# Nanobody variants against Veg protein

A lone phenylalanine is the only aromatic residue at this site on Veg protein, from Bacillota. It lies on a strand, in a surface that mixes hydrophobic side chains with lysine and arginine.

Target sequence: MTQLDLQRVRQSIKNQVGSRIKISANRGRHKFETAQGVITETYPNIFLVELEDESGKDQNKTVTFSYQDVITRDVRMMLLEN

Starting nanobody (VHH): EVQLVESGGRLVRTGGSLRLSCAASGLTSSTGLMSWFRQAPGKEREVVADINLGLGITWHADFVKGRFTISRDNAKNTVYLQMNSLKPEDTAVYYCARSDDATPDIYDHWGQGTQVTVSS

A model of the two together, with the target as the first chain:
């Protein structure tokens, strides 16, 4: 991993704060769990996504993801059309 | 209907450079994942690089890192693979592929491929 790769990913995600995304995270052994949500905040090493999943009572679930996992493809993302 | 057309594959010398193009038509969305794959004779197809069209995030396999660069032209619906410092081991048919919903390892559309041959 280079600091340039980290800077590029961080900036790309920062540019998309407020955007809807589909995000898939490797939970081990190539078992990806997929969700949709909105990028809400970015920090130096992580970013936050507020999930859209409707499970009844609680809809304010925020999950964190790291830029390093995006670089390694353990986290994969796609911008969704509004 | 989505169509992907690769071009630019040629015979080049070791150490040379080449730029592949993937022109996309029929896209209904400006987002999605575009990837370059390659398949050498007698080997399984392998992913070389990805670009996320909406986010602009790129990834390169370790065996090409520092030598190949994936990029795109937003205005032309075209994805490129810049290939530098080519080696005989890079000889393969290169394919452009698209995943509409970015599901890991699921690609919905493929091009016909373009042959890259790197001579000694």
């Amino acid at each position: 991993m280079t600091q340039l790769d980290l800077q590029r990913v961080r900036q790309s995600i920062k540019n998309q704060v407020g955007s809807r995304i589909k995000i898939s995270a490797n939970r081990g052994r190539h078992k990806f769990e997929t969700a949709q949500g909105v990028i809400t905040e970015t920090y130096p090493n992580i970013f936050l996504v507020e999930l859209e999943d409707e499970s009844g009572k609680d809809q304010n679930k925020t999950v964190t993801f790291s830029y390093q996992d995006v670089i390694t493809r353990d986290v994969r993302m796609m911008l969704l059309e509004n | 209907e989505v169509q992907l057309v690769e071009s630019g594959g040629r015979l080049v010398r070791t150490g040379g450079s080449l730029r592949l193009s993937c022109a996309a038509s029929g896209l209904t969305s400006s987002t999605g994942l575009m990837s370059w794959f390659r398949q050498a004779p007698g080997k399984e197809r392998e992913v070389v690089a990805d670009i996320n069209l909406g986010l602009g995030i790129t990834w390169h396999a370790d065996f090409v890192k520092g030598r190949f660069t994936i990029s795109r032209d937003n205005a032309k619906n075209t994805v490129y693979l810049q290939m530098n410092s080519l080696k005989p081991e890079d000889t393969a048919v290169y394919y452009c592929a698209r995943s509409d919903d970015a599901t890991p390892d699921i690609y919905d559309h493929w091009g016909q491929g373009t042959q890259v041959t790197v001579s000694s």

Numbering is sequential along each chain and follows no antibody scheme. The structures and binding changes are all computed, and none is confirmed by measurement.

At the start, the binder's CDR1 loop meets target Leu79 and Glu81, CDR2 reaches the target's helices, Arg73 and Met77, and CDR3 lies across strands bearing target Lys22, Phe32 and Arg76. Each mutant is built on the current lead, the best design so far, and compared with it.

Mutant 1. Against the target, p.Thr103Ser is predicted to perform on par with the current lead. Dropping a methyl group here in CDR3 costs the hydrogen bond to target Lys22, and binder Asp105 loses its salt bridge to target Arg76. Binder Ala102 gains contact with Lys22, which may compensate.

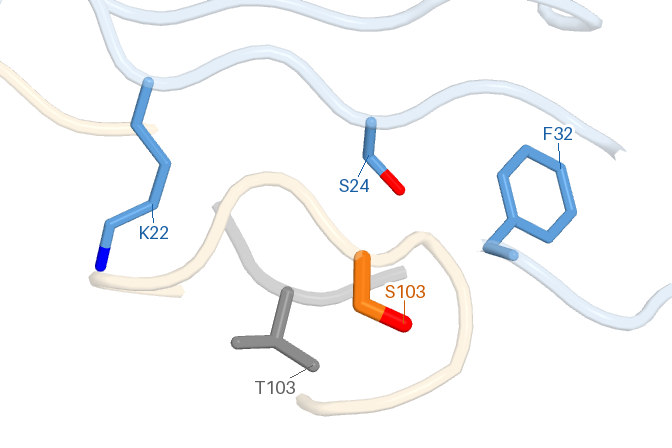
The p.Thr103Ser site, with the old side chain in gray, the new one in orange, and target Lys22, Ser24 and Phe32 in blue. The close-ups each come from a single predicted structure, whose polar contacts are dashed; the text goes by what most predictions agree on, which may be fewer bonds.

Mutant 2. What p.Gly32Met does to predicted binding is essentially nothing. The CDR1 glycine only grazes target Met78, and methionine finds no lasting partner. Elsewhere, added packing against target Arg73 accompanies the loss of binder Ser30's hydrogen bonds to target Glu81.

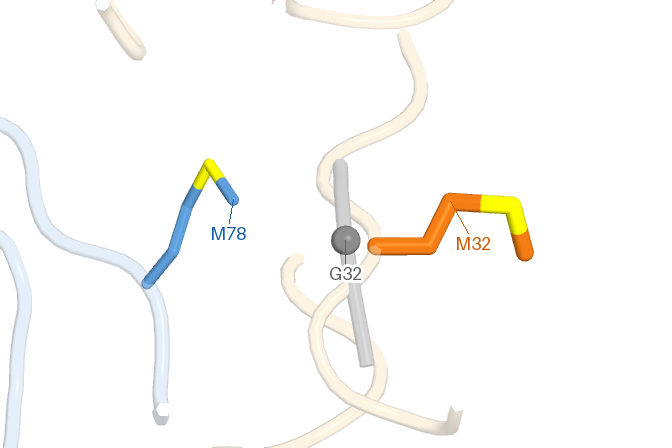
The p.Gly32Met site with target Met78.

Mutant 3. In the model, p.Asp105Thr seems not to matter for binding. This CDR3 residue trades its salt bridge with target Arg76 for contact with Val70 and a hydrogen bond to Arg73. The binder also docks differently, so this is more than a local exchange.

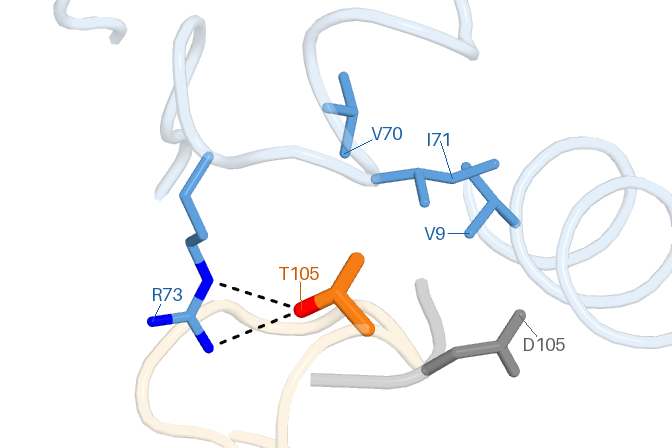
The p.Asp105Thr site with target Val70, Ile71 and Arg73, the old binder overlaid on the new pose.

Mutant 4. The p.Leu55Ile mutant is expected to bind about as strongly as the current lead. The CDR2 side chain keeps target Gln16 and Met77 while exchanging Leu79 for Ser12. Rebranching a hydrophobic residue without changing its size apparently achieves little.

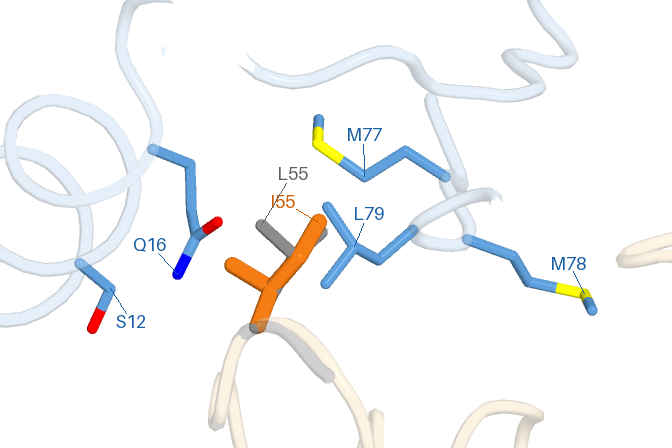
The p.Leu55Ile site with target Ser12, Gln16, Met77 and Leu79.

Mutant 5. Against the target, p.Ala102Pro is predicted to outperform the current lead. Alanine at this CDR3 position rests only on target Met78, whereas proline also reaches Lys22, Ile23, Ser24 and Arg76. Its compact ring probably fits the strands while stiffening the loop, outweighing some lost backbone hydrogen bonding elsewhere. Pro102 is carried forward.

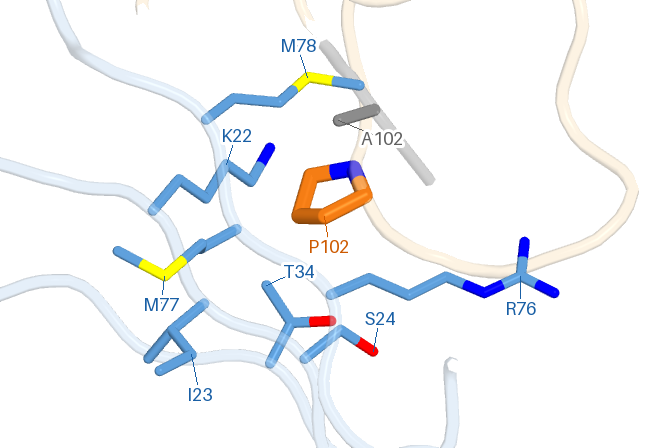
The p.Ala102Pro site with target Lys22, Ile23, Ser24, Arg76 and Met78.

Mutant 6. The computed effect of p.Asp100Asn on binding is negligible. Aspartate, in CDR3, just brushes target Met78, and asparagine just brushes Met78 and Lys22. The negative charge here appears dispensable.

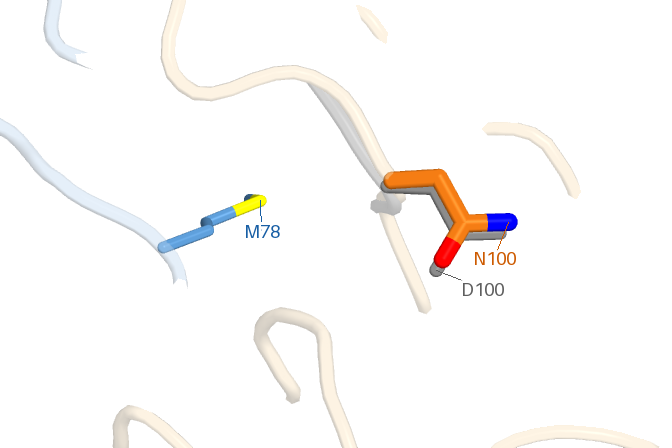
The p.Asp100Asn site with target Met78.

Mutant 7. In the model, p.Asp101Ile seems to hurt binding severely. The CDR3 aspartate forms a salt bridge with target Lys22, which isoleucine cannot supply. That is a plausible cause, but the mutant cannot be placed reliably on the target, so its contacts are unknown.

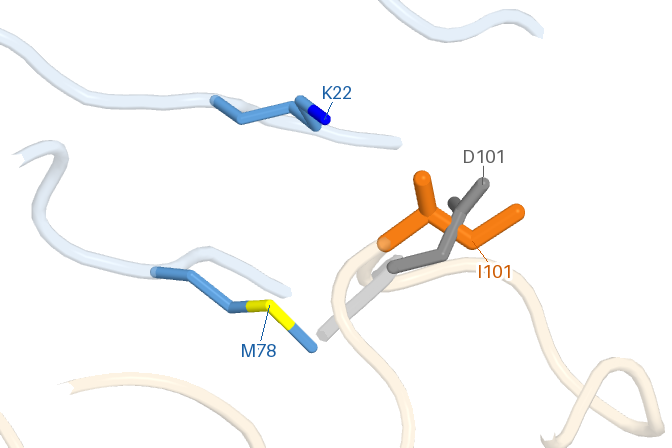
The p.Asp101Ile site with target Lys22 and Met78.

Mutant 8. The p.Asn52His mutant is expected to bind less strongly than the current lead. Histidine preserves this CDR2 position's hydrogen bond to the backbone of target Met77 and adds packing against the same residue. The contacts do not explain the decline.

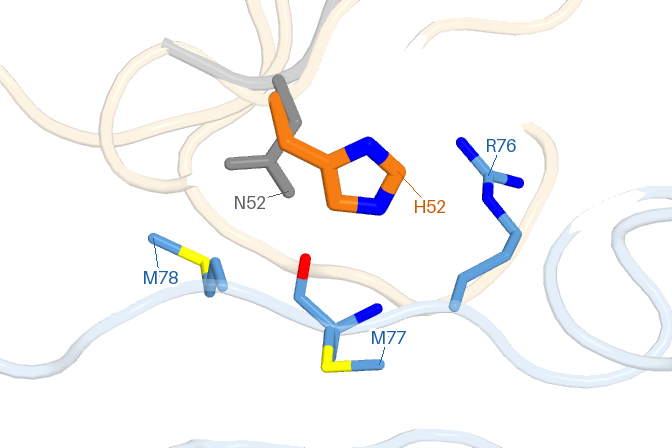
The p.Asn52His site with target Arg76, Met77 and Met78.

Mutant 9. Against the target, p.Leu33Phe is predicted to perform better than the current lead. The CDR1 side chain shifts from target Met78 to Arg76, where an aromatic face may suit the flat, positive guanidinium group. Binder Asp50 also gains a salt bridge to that arginine, and binder Thr31 regains a hydrogen bond to the backbone of target Leu79. Phe33 joins the lead.

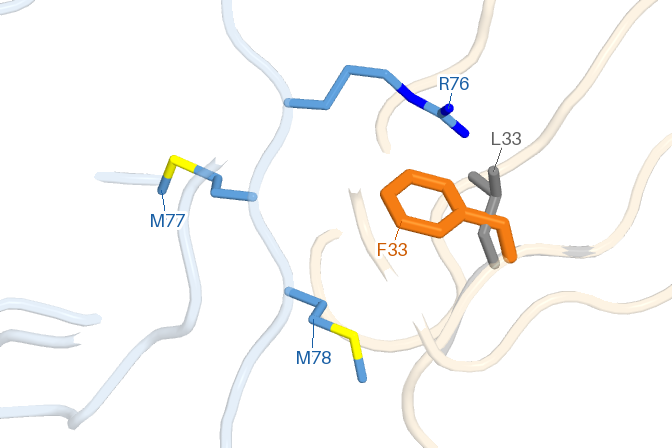
The p.Leu33Phe site with target Arg76, Met77 and Met78.

Mutant 10. What p.Pro102Asp does to predicted binding is reduce it sharply. Proline lies broadly against the target's strands, with a backbone hydrogen bond to target Arg76, while the aspartate mutant has no dependable docking. Losing the ring's shape and rigidity may be responsible.

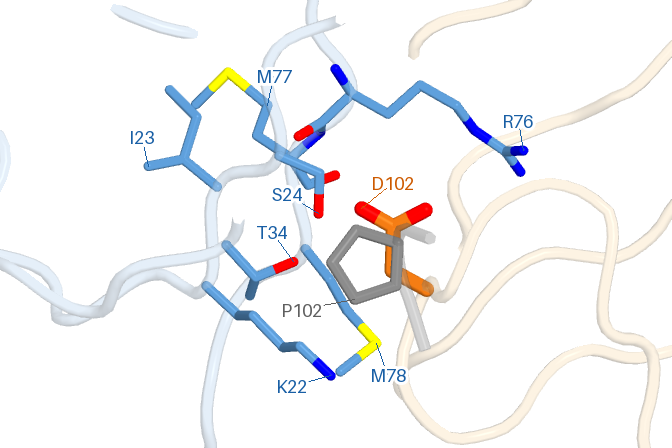
The p.Pro102Asp site with target Lys22, Ser24, Arg76 and Met78.

Mutant 11. In the model, p.Gly54Phe seems to make no real difference to binding. The CDR2 glycine hardly reaches target Leu79, while phenylalanine covers Gln16, Ile21 and Met77 through Leu79. However, binder Leu55 moves from target Gln16 and Leu79 to Ser12 and Ile13, so the ring may largely be taking over its neighbor's job.

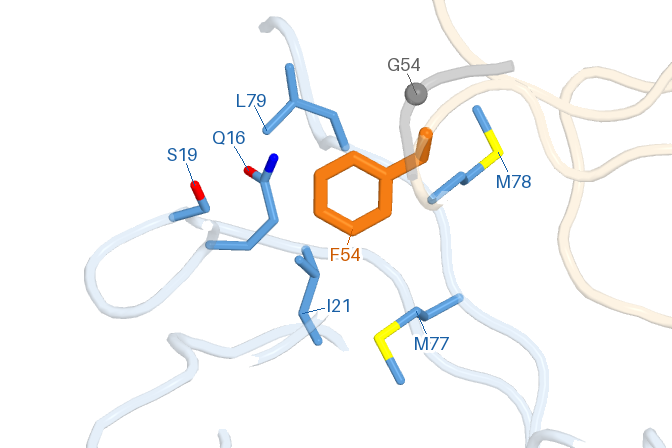
The p.Gly54Phe site with target Gln16, Ile21, Met77 and Leu79.

Mutant 12. The p.Asp50Trp mutant is expected to bind far less strongly than the current lead. The CDR2 aspartate pairs with both target Arg73 and Arg76, whereas tryptophan merely leans on Arg73. Bulk appears to be a poor substitute for complementary charge here.

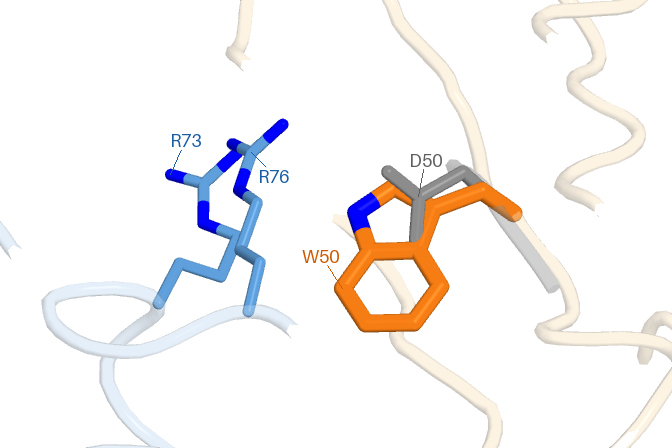
The p.Asp50Trp site with target Arg73 and Arg76.

Mutant 13. Against the target, p.Pro102Trp is predicted to perform far worse than the current lead. Tryptophan touches much of the same strand surface as proline, but binder Phe33 loses contact with target Arg76. The large indole may disturb neighboring packing, and it cannot restrain the backbone as proline does.

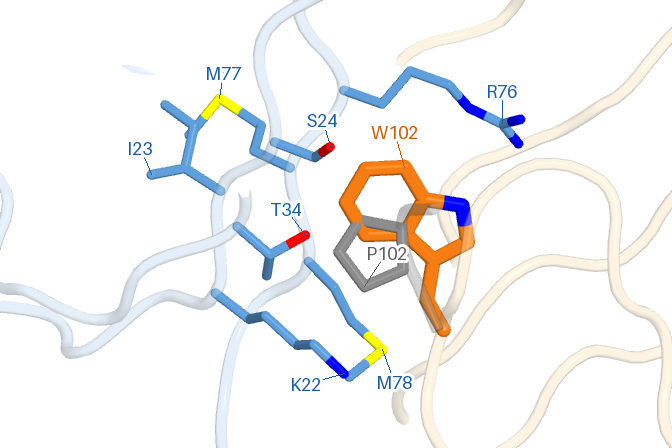
The p.Pro102Trp site with target Ile23, Ser24, Arg76 and Met78.

Mutant 14. The computed effect of p.Leu55Phe is to improve binding. Phenylalanine keeps leucine's backbone hydrogen bond to target Ser12 and its contacts with Gln16, Met77 and Leu79, then adds Ile13, Ile21, Ile39 and Met78. The larger ring probably fills the hydrophobic space between helix and strands better than leucine or isoleucine. Phe55 is kept.

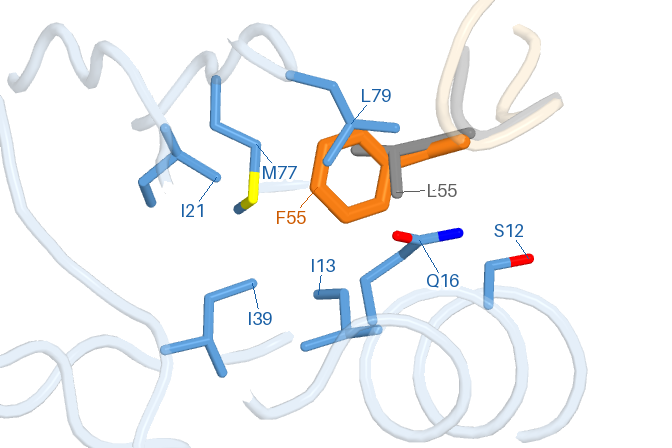
The p.Leu55Phe site with target Ile13, Gln16, Ile21, Ile39 and Met77.

Mutant 15. In the model, p.Thr103Ile seems not to affect binding. In this lead, threonine only skims target Ser24, Thr34 and Arg76. Isoleucine settles against Thr34, while binder Ser30 loses a hydrogen bond to target Glu81. As with serine, the position looks tolerant.

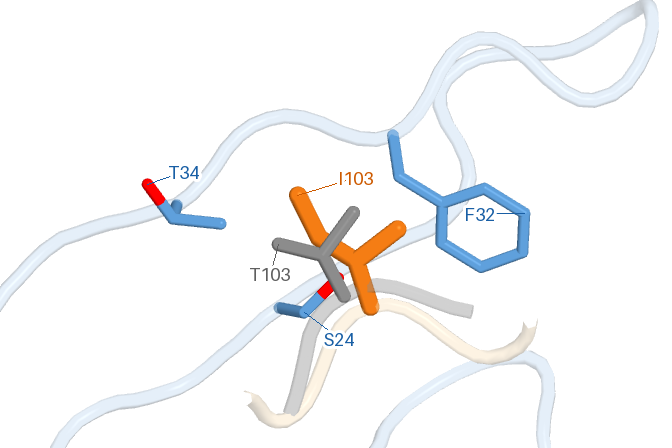
The p.Thr103Ile site with target Ser24, Phe32 and Thr34.

Mutant 16. The p.Pro102Lys mutant is expected to bind much more weakly than the current lead. All of proline's packing gives way to a backbone hydrogen bond with target Lys22, and binder Asp101 loses its salt bridge. A flexible, positive side chain is probably ill suited to a surface bearing Lys22 and Arg76.

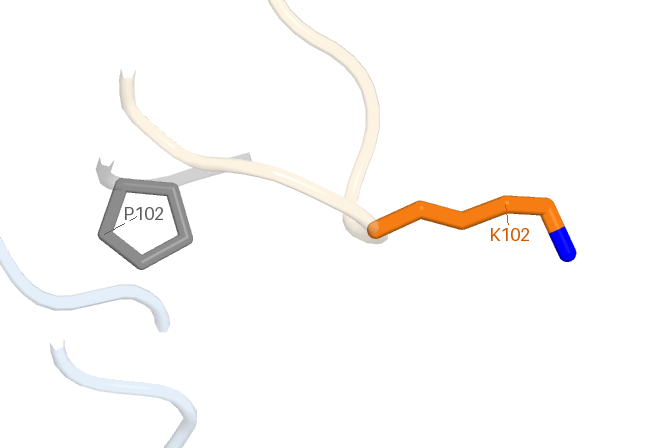
The p.Pro102Lys site, with the old binder overlaid on the new pose and no target residue near enough to draw.

Mutant 17. Against the target, p.Asn52Asp is predicted to perform worse than the current lead. The hydrogen bond to the backbone of target Met77 disappears, plausibly because aspartate lacks asparagine's donor group. Histidine keeps that bond and still falls behind, so size or shape may count too.

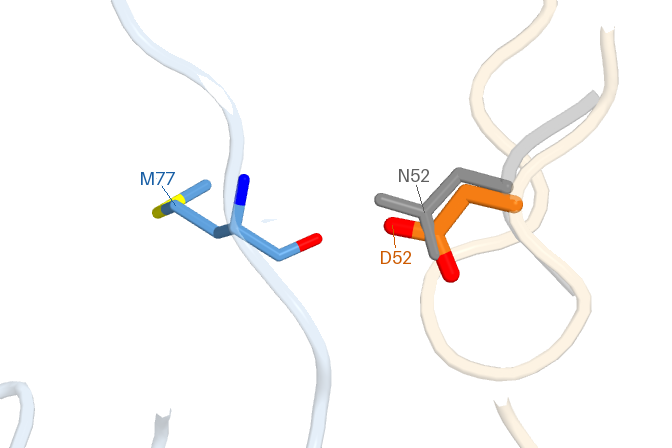
The p.Asn52Asp site with target Met77.

Mutant 18. What p.Asp100Ser does to predicted binding is next to nothing. Serine, like aspartate, scarcely meets target Met78, although binder Phe33 loses its contact there. Together with the asparagine result, this suggests that binder position 100 contributes little.

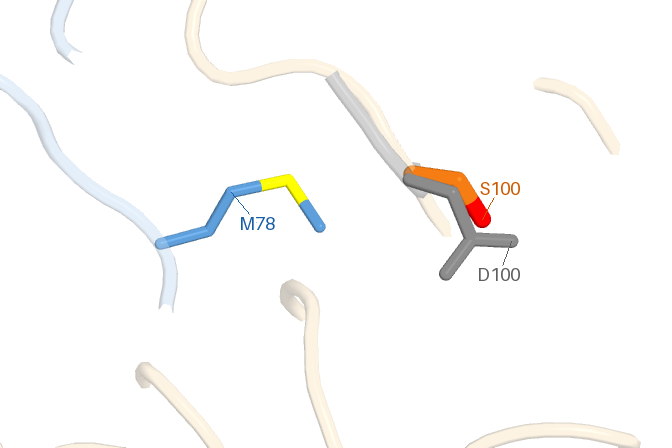
The p.Asp100Ser site with target Met78.

Mutant 19. In the model, p.Pro102Tyr seems to hurt binding badly. Tyrosine retains target Arg76, Met77 and Met78 but gives up Lys22, Ile23 and Ser24, and binder Phe33 loses its packing as well. Again, a large side chain appears unable to reproduce proline's fit.

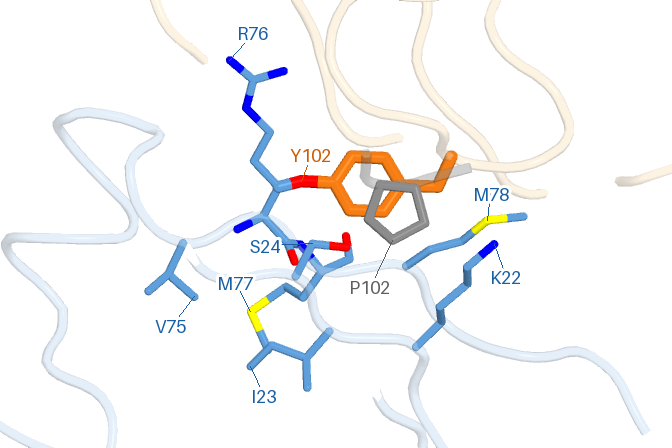
The p.Pro102Tyr site with target Lys22, Ser24, Arg76 and Met78.

The best design overall is p.Leu33Phe/p.Leu55Phe/p.Ala102Pro, which is predicted to bind far better than the starting nanobody and has a confidently modelled interface.

Final sequence: EVQLVESGGRLVRTGGSLRLSCAASGLTSSTGFMSWFRQAPGKEREVVADINLGFGITWHADFVKGRFTISRDNAKNTVYLQMNSLKPEDTAVYYCARSDDPTPDIYDHWGQGTQVTVSS

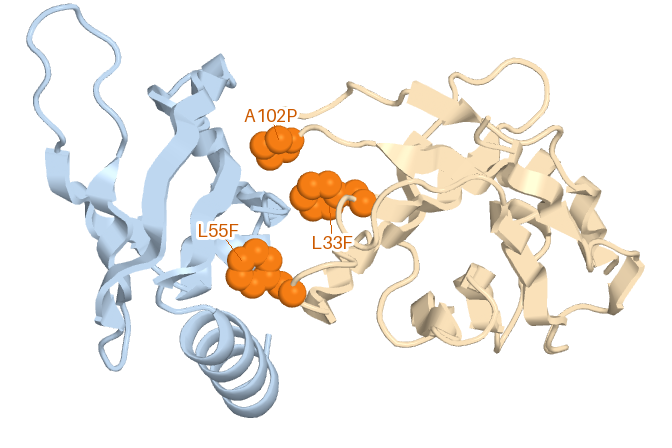
The whole final complex, with the target in pale blue, the binder in pale orange and the p.Leu33Phe/p.Leu55Phe/p.Ala102Pro side chains as orange spheres.

For this target, the predictions favor close packing from all three binder loops. They prefer a compact, rigid proline at 102 against the strands, a phenylalanine at 55 reaching target Ile13, Ile21 and Ile39, and another phenylalanine at 33 against target Arg76 and Met78.

They also favor keeping specific polar partners: acidic binder residues at 50 and 101, facing target Arg73 and Lys22 respectively, and a small, neutral hydrogen bond donor at 52 for the backbone of target Met77. Binder residues 29 to 31, Ile57, Trp59 and Pro104 complete the interface, though none is varied here.

The changes to avoid, by these predictions, are bulky or charged residues at binder position 102, hydrophobic replacements for Asp50 or Asp101, and histidine or aspartate at 52. Binder positions 32, 54, 100, 103 and 105 accept the mutations tried without benefit, even where the new side chain touches more of the target.